Designing a minibinder against the transcriptional regulator CtsR

The target is the transcriptional regulator CtsR from Syntrophomonadaceae, or possibly one domain of it.

Target sequence: MKRSLADRIEQYIKVLIERSGNNQIEIQRSELSETFNCVPSQVSYVLGTRFTEKEGYYIESRRGGKGFVRITHFIKAEEQDIDIKELIHNIEKLLVEELLTEKEAELIKHIAVYILKDQDQETKNKLTRNLIEGIEGYCKHNFKKQK

Starting binder: SKKKLRKKLVKKLNALIKEAEKRRKAVRKALKAVKKTKGSDDAVQELVKLNKKLQATKNGIYSVLGELYLNQLLTKKEARAFRKAAHKSIKPND

Structure prediction before any mutation:
Amino acid sequence: MKRSLADRIEQYIKVLIERSGNNQIEIQRSELSETFNCVPSQVSYVLGTRFTEKEGYYIESRRGGKGFVRITHFIKAEEQDIDIKELIHNIEKLLVEELLTEKEAELIKHIAVYILKDQDQETKNKLTRNLIEGIEGYCKHNFKKQK
Amino acid sequence: SKKKLRKKLVKKLNALIKEAEKRRKAVRKALKAVKKTKGSDDAVQELVKLNKKLQATKNGIYSVLGELYLNQLLTKKEARAFRKAAHKSIKPND
């Protein structure tokens, strides 16, 4: 059974976002229309129905502008299994993707020691989750400003 | 023994970096196929499959680097070198 045009466009965009390394892409609607040999209203439909804030996406576009759409995927951490290993995994990801400097990583780890020390495990998990979300938000904000 | 753990993890890391480069190139080829076929279902499904493999390899790299850090098995210089090699292996070069 073949996927619909809308499903194929959605999957293509998701791959582009995941490939970017920073959970964000910029693309013209016309580029998507050309790739899928479809009309612009079909692209707009997919963006409006599949890439919503409820689904974890943020879309920026300018009316009458250059026709660019910026799509950002923000991930809300699920509860459970948030621990120091997940924080370190996240920091290594950002260092490899060059979204965080070594100095920034050292500062974050230093501060995390002070924040997490003498806390019970449930509080550590909550604070670690908040740290991960804050670090990722910082990295996305800085990249967004550069464009 | 830390020496044995380091050797095992470094070997795993080097293998993952090699695999990431291979999978990055496969995803690039699959992206071109989607454009060439005007977004055909077969091309999109192959792209999704290959990208899933690439993302799993990337997460493996981050996890092994984290494990090396948590066990204090690399100097800062060594860690920097591995991160640079990992970045090169996963960076799109379109």

All structures and outcomes here are computed predictions rather than measurements, and real binding may differ.

We begin with L47I, a swap in the binder's second helix, where leucine rests against target Y12 and V15. The variant is predicted to keep about the affinity of the starting design. Isoleucine touches the same pair, so one branched hydrocarbon apparently substitutes for the other. Binder Q55 adds a hydrogen bond to the backbone of target E18, without evident benefit. The starting design remains the incumbent, the best so far.

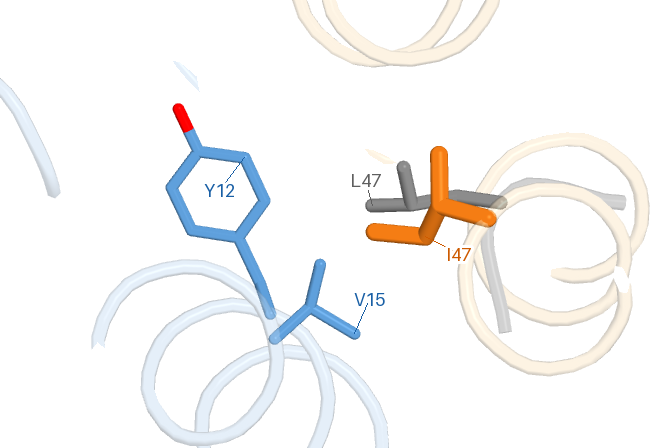
L47I beside target Y12 and V15, with the old side chain gray, the new one orange and target residues blue. Here and below, any dashes link polar atoms that lie close in one sampled model; the text goes by what most predictions agree on, which may be fewer bonds.

The next candidate, K38T, replaces a loop lysine that leans on target N37. The prediction marks it as roughly affinity-neutral. Threonine also reaches N37, which suggests that this contact needs neither length nor positive charge. The swap is not kept.

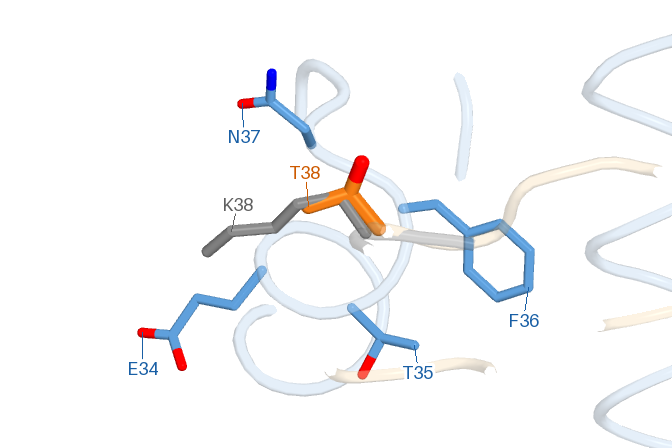
K38T near target E34, T35, F36 and N37.

Q45E changes a second-helix glutamine that lies against target R3 and hydrogen-bonds to it. When it is applied, predicted binding should persist about unchanged. Glutamate might seem a natural partner for arginine, yet it only grazes R3. Elsewhere, binder K58 gains a hydrogen bond to the backbone of target E18 and binder K76 a salt bridge with target E106, while binder D41 leaves target R8. These changes may cancel, and the incumbent stays.

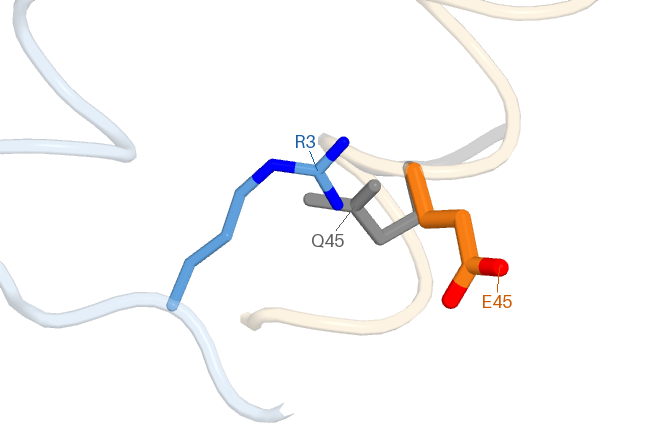
Q45E beside target R3.

K38Y and G39I come together in one loop. The lysine touches target N37, and the glycine backbone hydrogen-bonds to target R8 and the T35 backbone. This variant is expected to roughly match the incumbent's affinity. Y38 retains the N37 contact, while I39 keeps the R8 bond and nestles against target L5, R8, I9 and F36. However, the T35 bond disappears, and binder D41 and V44 lose target R8 and F36, respectively. New packing seems merely to replace old contacts, and neither swap is kept.

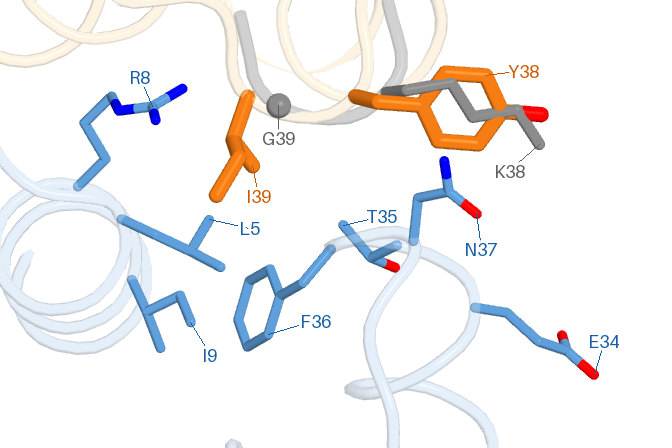
G39I and K38Y among target residues including L5, R8, I9, F36 and N37.

Another candidate combines Y62F, Y69M and P92I. In the second helix, Y62 lies across target H89, K93 and V96 and hydrogen-bonds to E97, while Y69 meets target I88 and K109. P92, in the binder's tail, touches target R19. The predicted effect is affinity-reducing, so the incumbent stands. No reliable bound arrangement emerges. Losing one tyrosine's hydroxyl and the other's ring could matter, but no swap can be singled out.

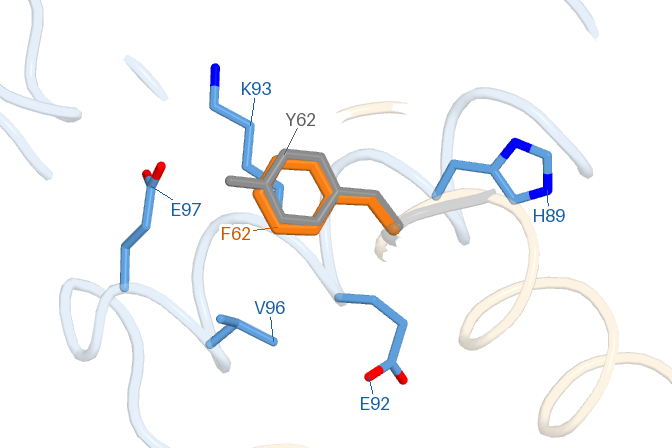
Y62F with target H89, E92, K93, V96 and E97.

S63D replaces a second-helix serine that hydrogen-bonds to target H89. With this swap, modelled binding should strengthen. Aspartate bonds to the same histidine, so the contacts alone do not explain the gain. A plausible reason is that a carboxylate is a stronger acceptor than a hydroxyl, especially if the histidine carries some positive charge. This candidate becomes the incumbent.

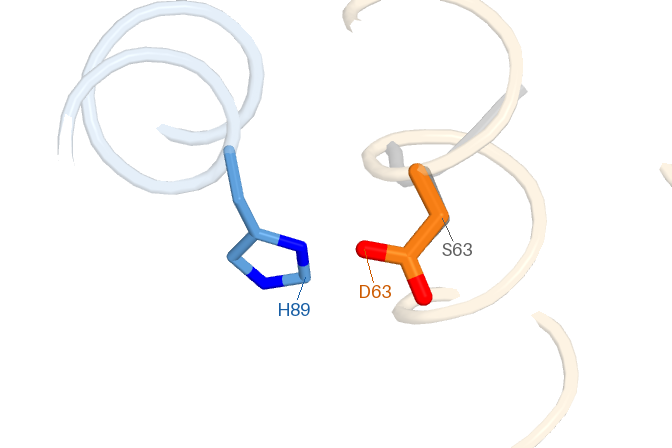
S63D beside target H89.

Now consider S40Y, Q45M and Y62H. Loop residue S40 grazes target R8, and Q45 touches target R3 and bonds to the M1 backbone. Y62 covers target H89, E92, K93 and V96 and bonds to E97. The variant is predicted to lose affinity and is dropped. Y40 finds target K2, M45 stays on target R3, and binder Q55 meets target E18. Both hydrogen bonds vanish, though, and H62 misses target E92. Those losses may outweigh the new packing, although their separate costs are unknown.

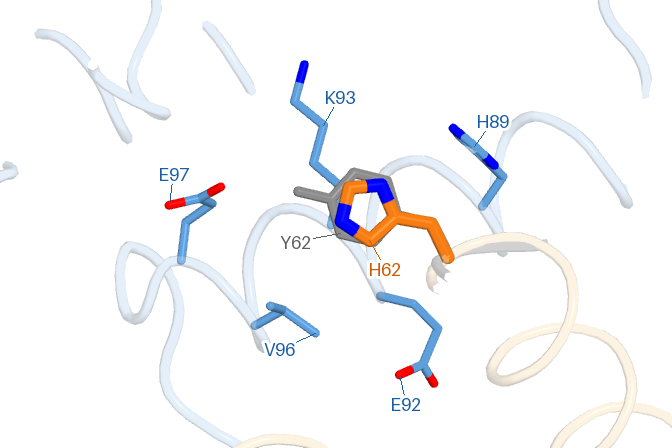
Y62H with target H89, E92, K93, V96 and E97.

L47K and S89R introduce two positive charges. L47 sits on target Y12 and V15, whereas S89, in the third helix, has no consistent partner. The computed verdict is affinity-enhancing. Neither new residue holds a lasting contact. Instead the binder shifts, its L31 and V34 leaving target Y12 and its L31 also leaving target R19. Lysine may suit that hydrophobic patch less than leucine or isoleucine does and so favor another placement, but the contacts do not explain the gain. Both swaps enter the incumbent.

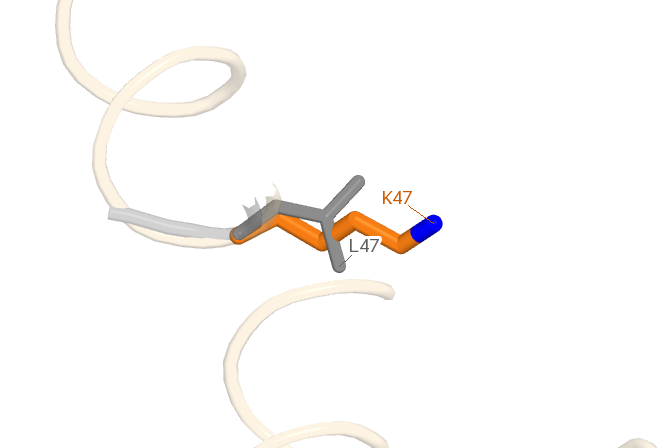
L47K, with the old binder laid onto the new pose and no target residue near enough to draw.

R6K alters a first-helix arginine that has no stable contact with the target. When it is applied, predicted binding should stay much the same. Lysine also finds no partner and preserves the charge, which probably leaves the target little to notice. The incumbent is retained.

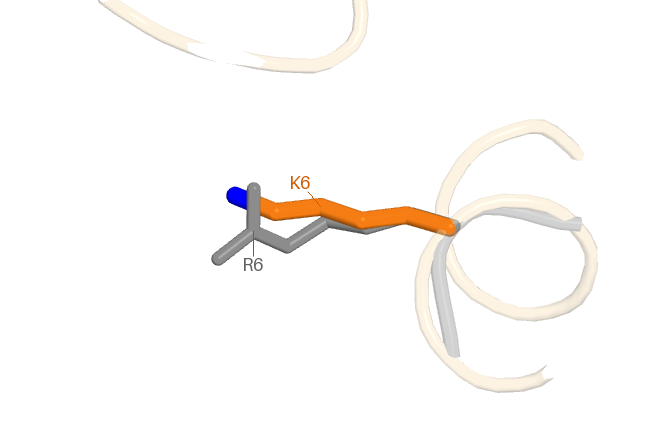
R6K, with the old binder overlaid on the new pose and no target residue within drawing range.

The next candidate carries K2T, R28K and N59S. K2 and R28, in the first helix, have no regular partners, while second-helix N59 presses on target H89. This variant is expected to gain affinity. T2 hydrogen-bonds through its backbone to target E53 and rests on target Y58, K28 stays unengaged, and S59 only brushes H89. Binder A86 and P92 gain contacts with target V96 and E97, respectively. A new anchor or less crowding around the histidine could be responsible, but neither is tested alone. All three swaps are carried forward.

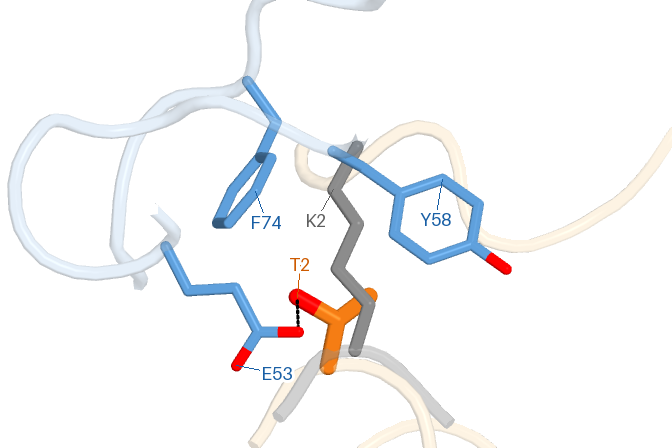
K2T near target E53, Y58 and F74, with the old binder laid onto the new pose.

S59D, K76N and R83V are tried together. S59 skims target H89. In the third helix, K76 forms a salt bridge with target E106, and R83 bridges to target E92 and E102 while lying against L95 and V96. The prediction is strongly affinity-reducing, and the candidate is discarded. It has no dependable placement on the target. Removing two positive partners of an acidic surface while adding a negative charge is a likely cause, though the blame cannot be divided.

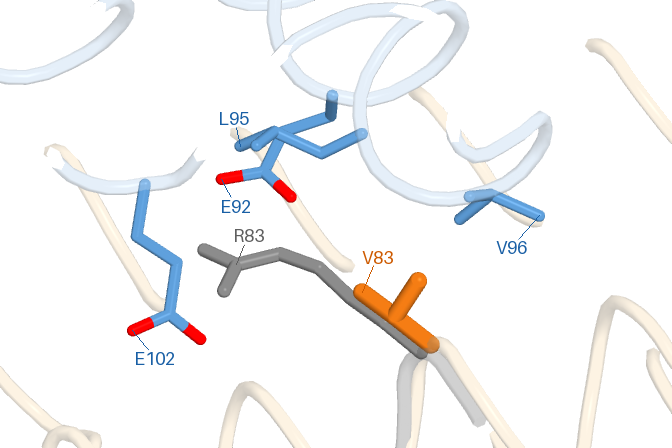
R83V near target E92, L95, V96 and E102, with the variant laid onto the earlier design's pose.

Y69L and Q72T change the tyrosine that meets target I88 and K109 and a loop glutamine that touches target T72. With both applied, modelled binding should weaken. L69 contacts target E92 instead, and the new threonine has no lasting partner. The shorter side chains probably cannot span the original distances. Neither is kept.

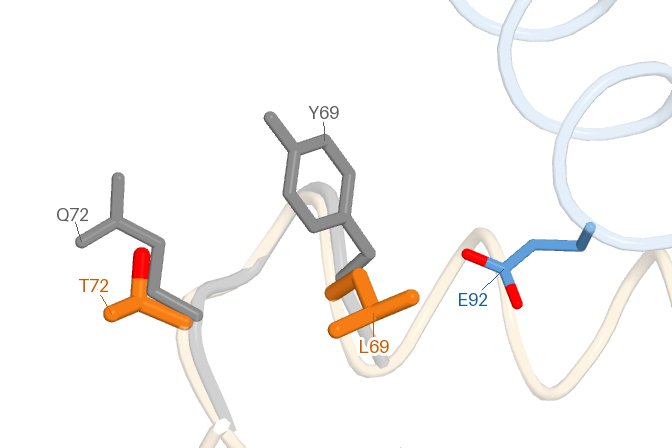
Q72T and Y69L with target E92, the old binder overlaid on the new pose.

D63S restores the original serine opposite target H89, and H87R replaces a third-helix histidine that bonds to the backbone of target V96 and touches target E98. The variant is predicted to lose affinity. S63 still bonds to H89, and R87 forms a salt bridge with E98 and bonds to the backbone of target E97. Binder A86 and P92, however, lose their contacts. Giving up the aspartate probably contributes, given its earlier benefit, and the lost packing may too. The incumbent stays.

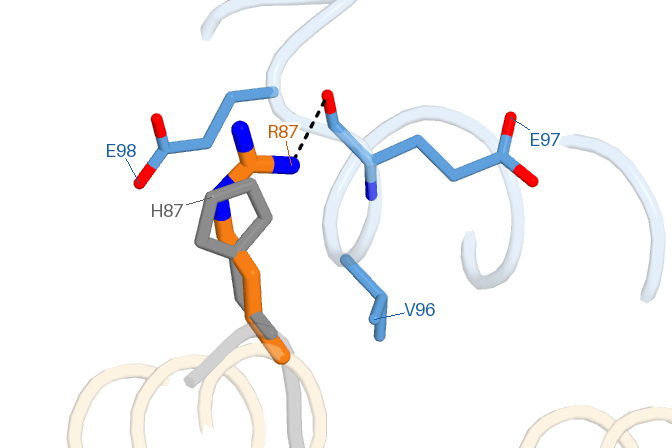
H87R beside target V96, E97 and E98.

Y62A removes the ring that spans target H89, E92, K93 and V96. Its computed effect is affinity-reducing. Alanine still touches the first three but misses V96, and binder A86 and P92 come away from target V96 and E97. The ring seems both to cover surface and to help seat the binder's C-terminal end. Tyrosine is retained.

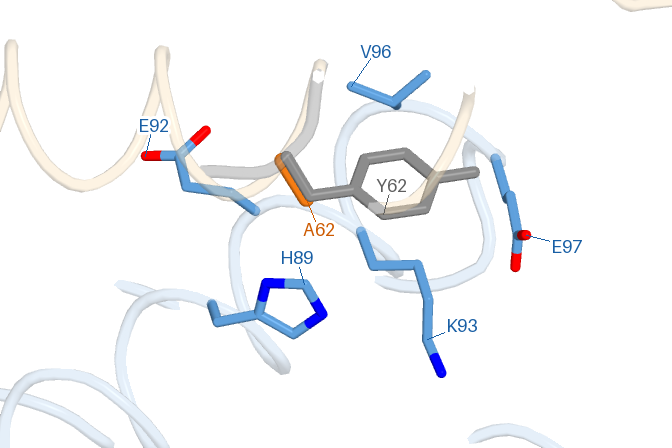
Y62A with target H89, E92, K93, V96 and E97.

Y62G, D63E and G66Q cluster in the second helix. Y62 covers the patch just described, D63 bonds to target H89, and G66 lightly touches target I88 and E92. When these swaps are applied, predicted binding should weaken sharply. No trustworthy complex is obtained, so the reasons are conjecture. Glycine at 62 removes the ring and may loosen the helix, glutamate may overreach, and glutamine may crowd a tight space. The candidate is set aside.

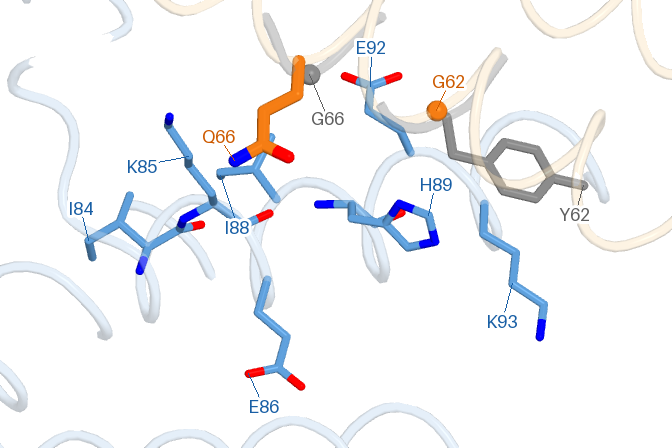
Y62G and G66Q near target residues including I88, H89, E92 and K93, with the variant laid onto the earlier design's pose.

T2K, L70T and P92K are spread along the binder. T2 engages target E53 and Y58, second-helix L70 lies against target Q80, K85 and I88, and P92 touches target E97. This variant is expected to lose affinity. K2 keeps the Y58 contact but loses the backbone bond, T70 touches only target I75, and K92 has no settled partner. Each site gives something up, so any could contribute. The incumbent holds.

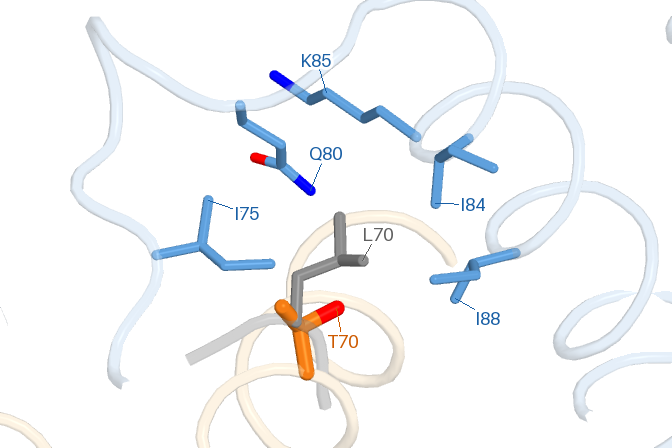
L70T among target I75, Q80, I84, K85 and I88.

D63Y and Q72F put aromatic rings in place of the aspartate bonded to target H89 and the glutamine resting on target T72. The pair is predicted to be strongly affinity-reducing and is not kept. Y63 touches H89 without a hydrogen bond, and F72 moves to target F74. Binder Y62 loses target H89 and E92, and binder K76 loses its salt bridge with target E106. New hydrogen bonds, from binder Y62 to target E97 and binder E67 to target H89, apparently cannot compensate. The added bulk may unseat neighboring contacts.

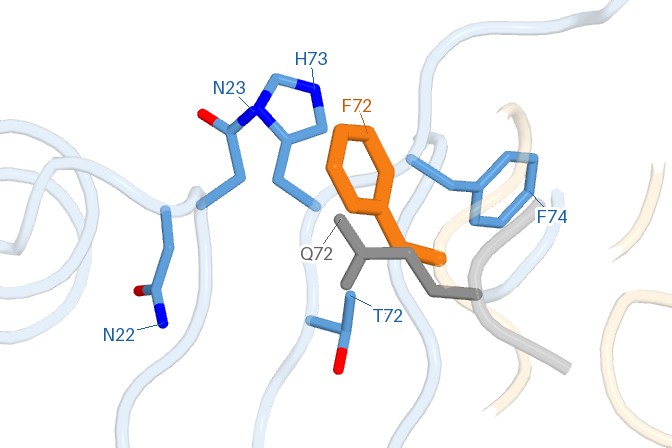
Q72F near target N22, N23, T72, H73 and F74.

D63H changes only the aspartate that bonds to target H89. With it applied, modelled binding should weaken. The two histidines touch without a hydrogen bond, and binder T2 slips off target Y58. This supports the inference that the position benefits from a short, negatively charged acceptor. Aspartate stays.

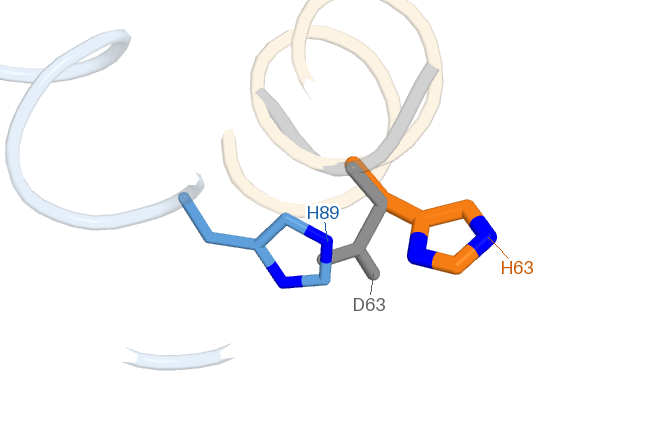
D63H beside target H89.

The best design overall carries K2T, R28K, L47K, N59S, S63D and S89R. It is predicted to bind far better than the starting design, and its interface is modelled with confidence.

Final binder: STKKLRKKLVKKLNALIKEAEKRRKAVKKALKAVKKTKGSDDAVQEKVKLNKKLQATKSGIYDVLGELYLNQLLTKKEARAFRKAAHKRIKPND

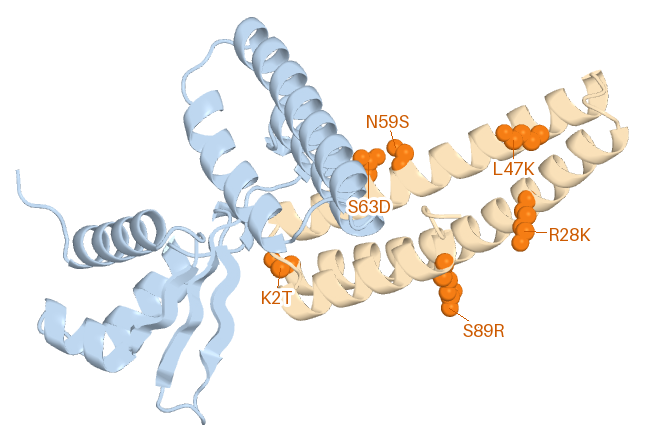
The whole final complex, with the target pale blue, the binder pale orange and side chains that differ from the start as orange spheres.

The predictions favor a binder that grips the target's helical surface from about K85 to K109. The target's N-terminal region appears dispensable, since the best design does without it. On the binder's second helix, they favor a large aromatic residue at 62, tyrosine in this design, lying across target H89, E92, K93 and V96. Beside it belongs aspartate at 63, hydrogen-bonded to target H89. Single swaps support both choices. Evidence from combined swaps also favors keeping binder Y69 and L70 as bulky packing partners for target I88, and binder Q72 against target T72.

On the third helix, the modelled interface relies on long, positive side chains, with binder K76 facing target E106, binder R80 facing target E102, and binder R83 reaching target E92 and E102. Binder A86, H87 and P92 extend the contact along target V96 to E98, and binder T2 adds a foothold at target E53 and Y58. None of these positions was varied alone.

The predictions argue against trimming away the ring at 62 or placing one at 63. Less directly, they also argue against shortening the packing residues, stripping positive charge from the third helix, and crowding the close approach at binder G66. A new contact does not by itself promise a predicted gain, so each should be weighed against the contacts it displaces.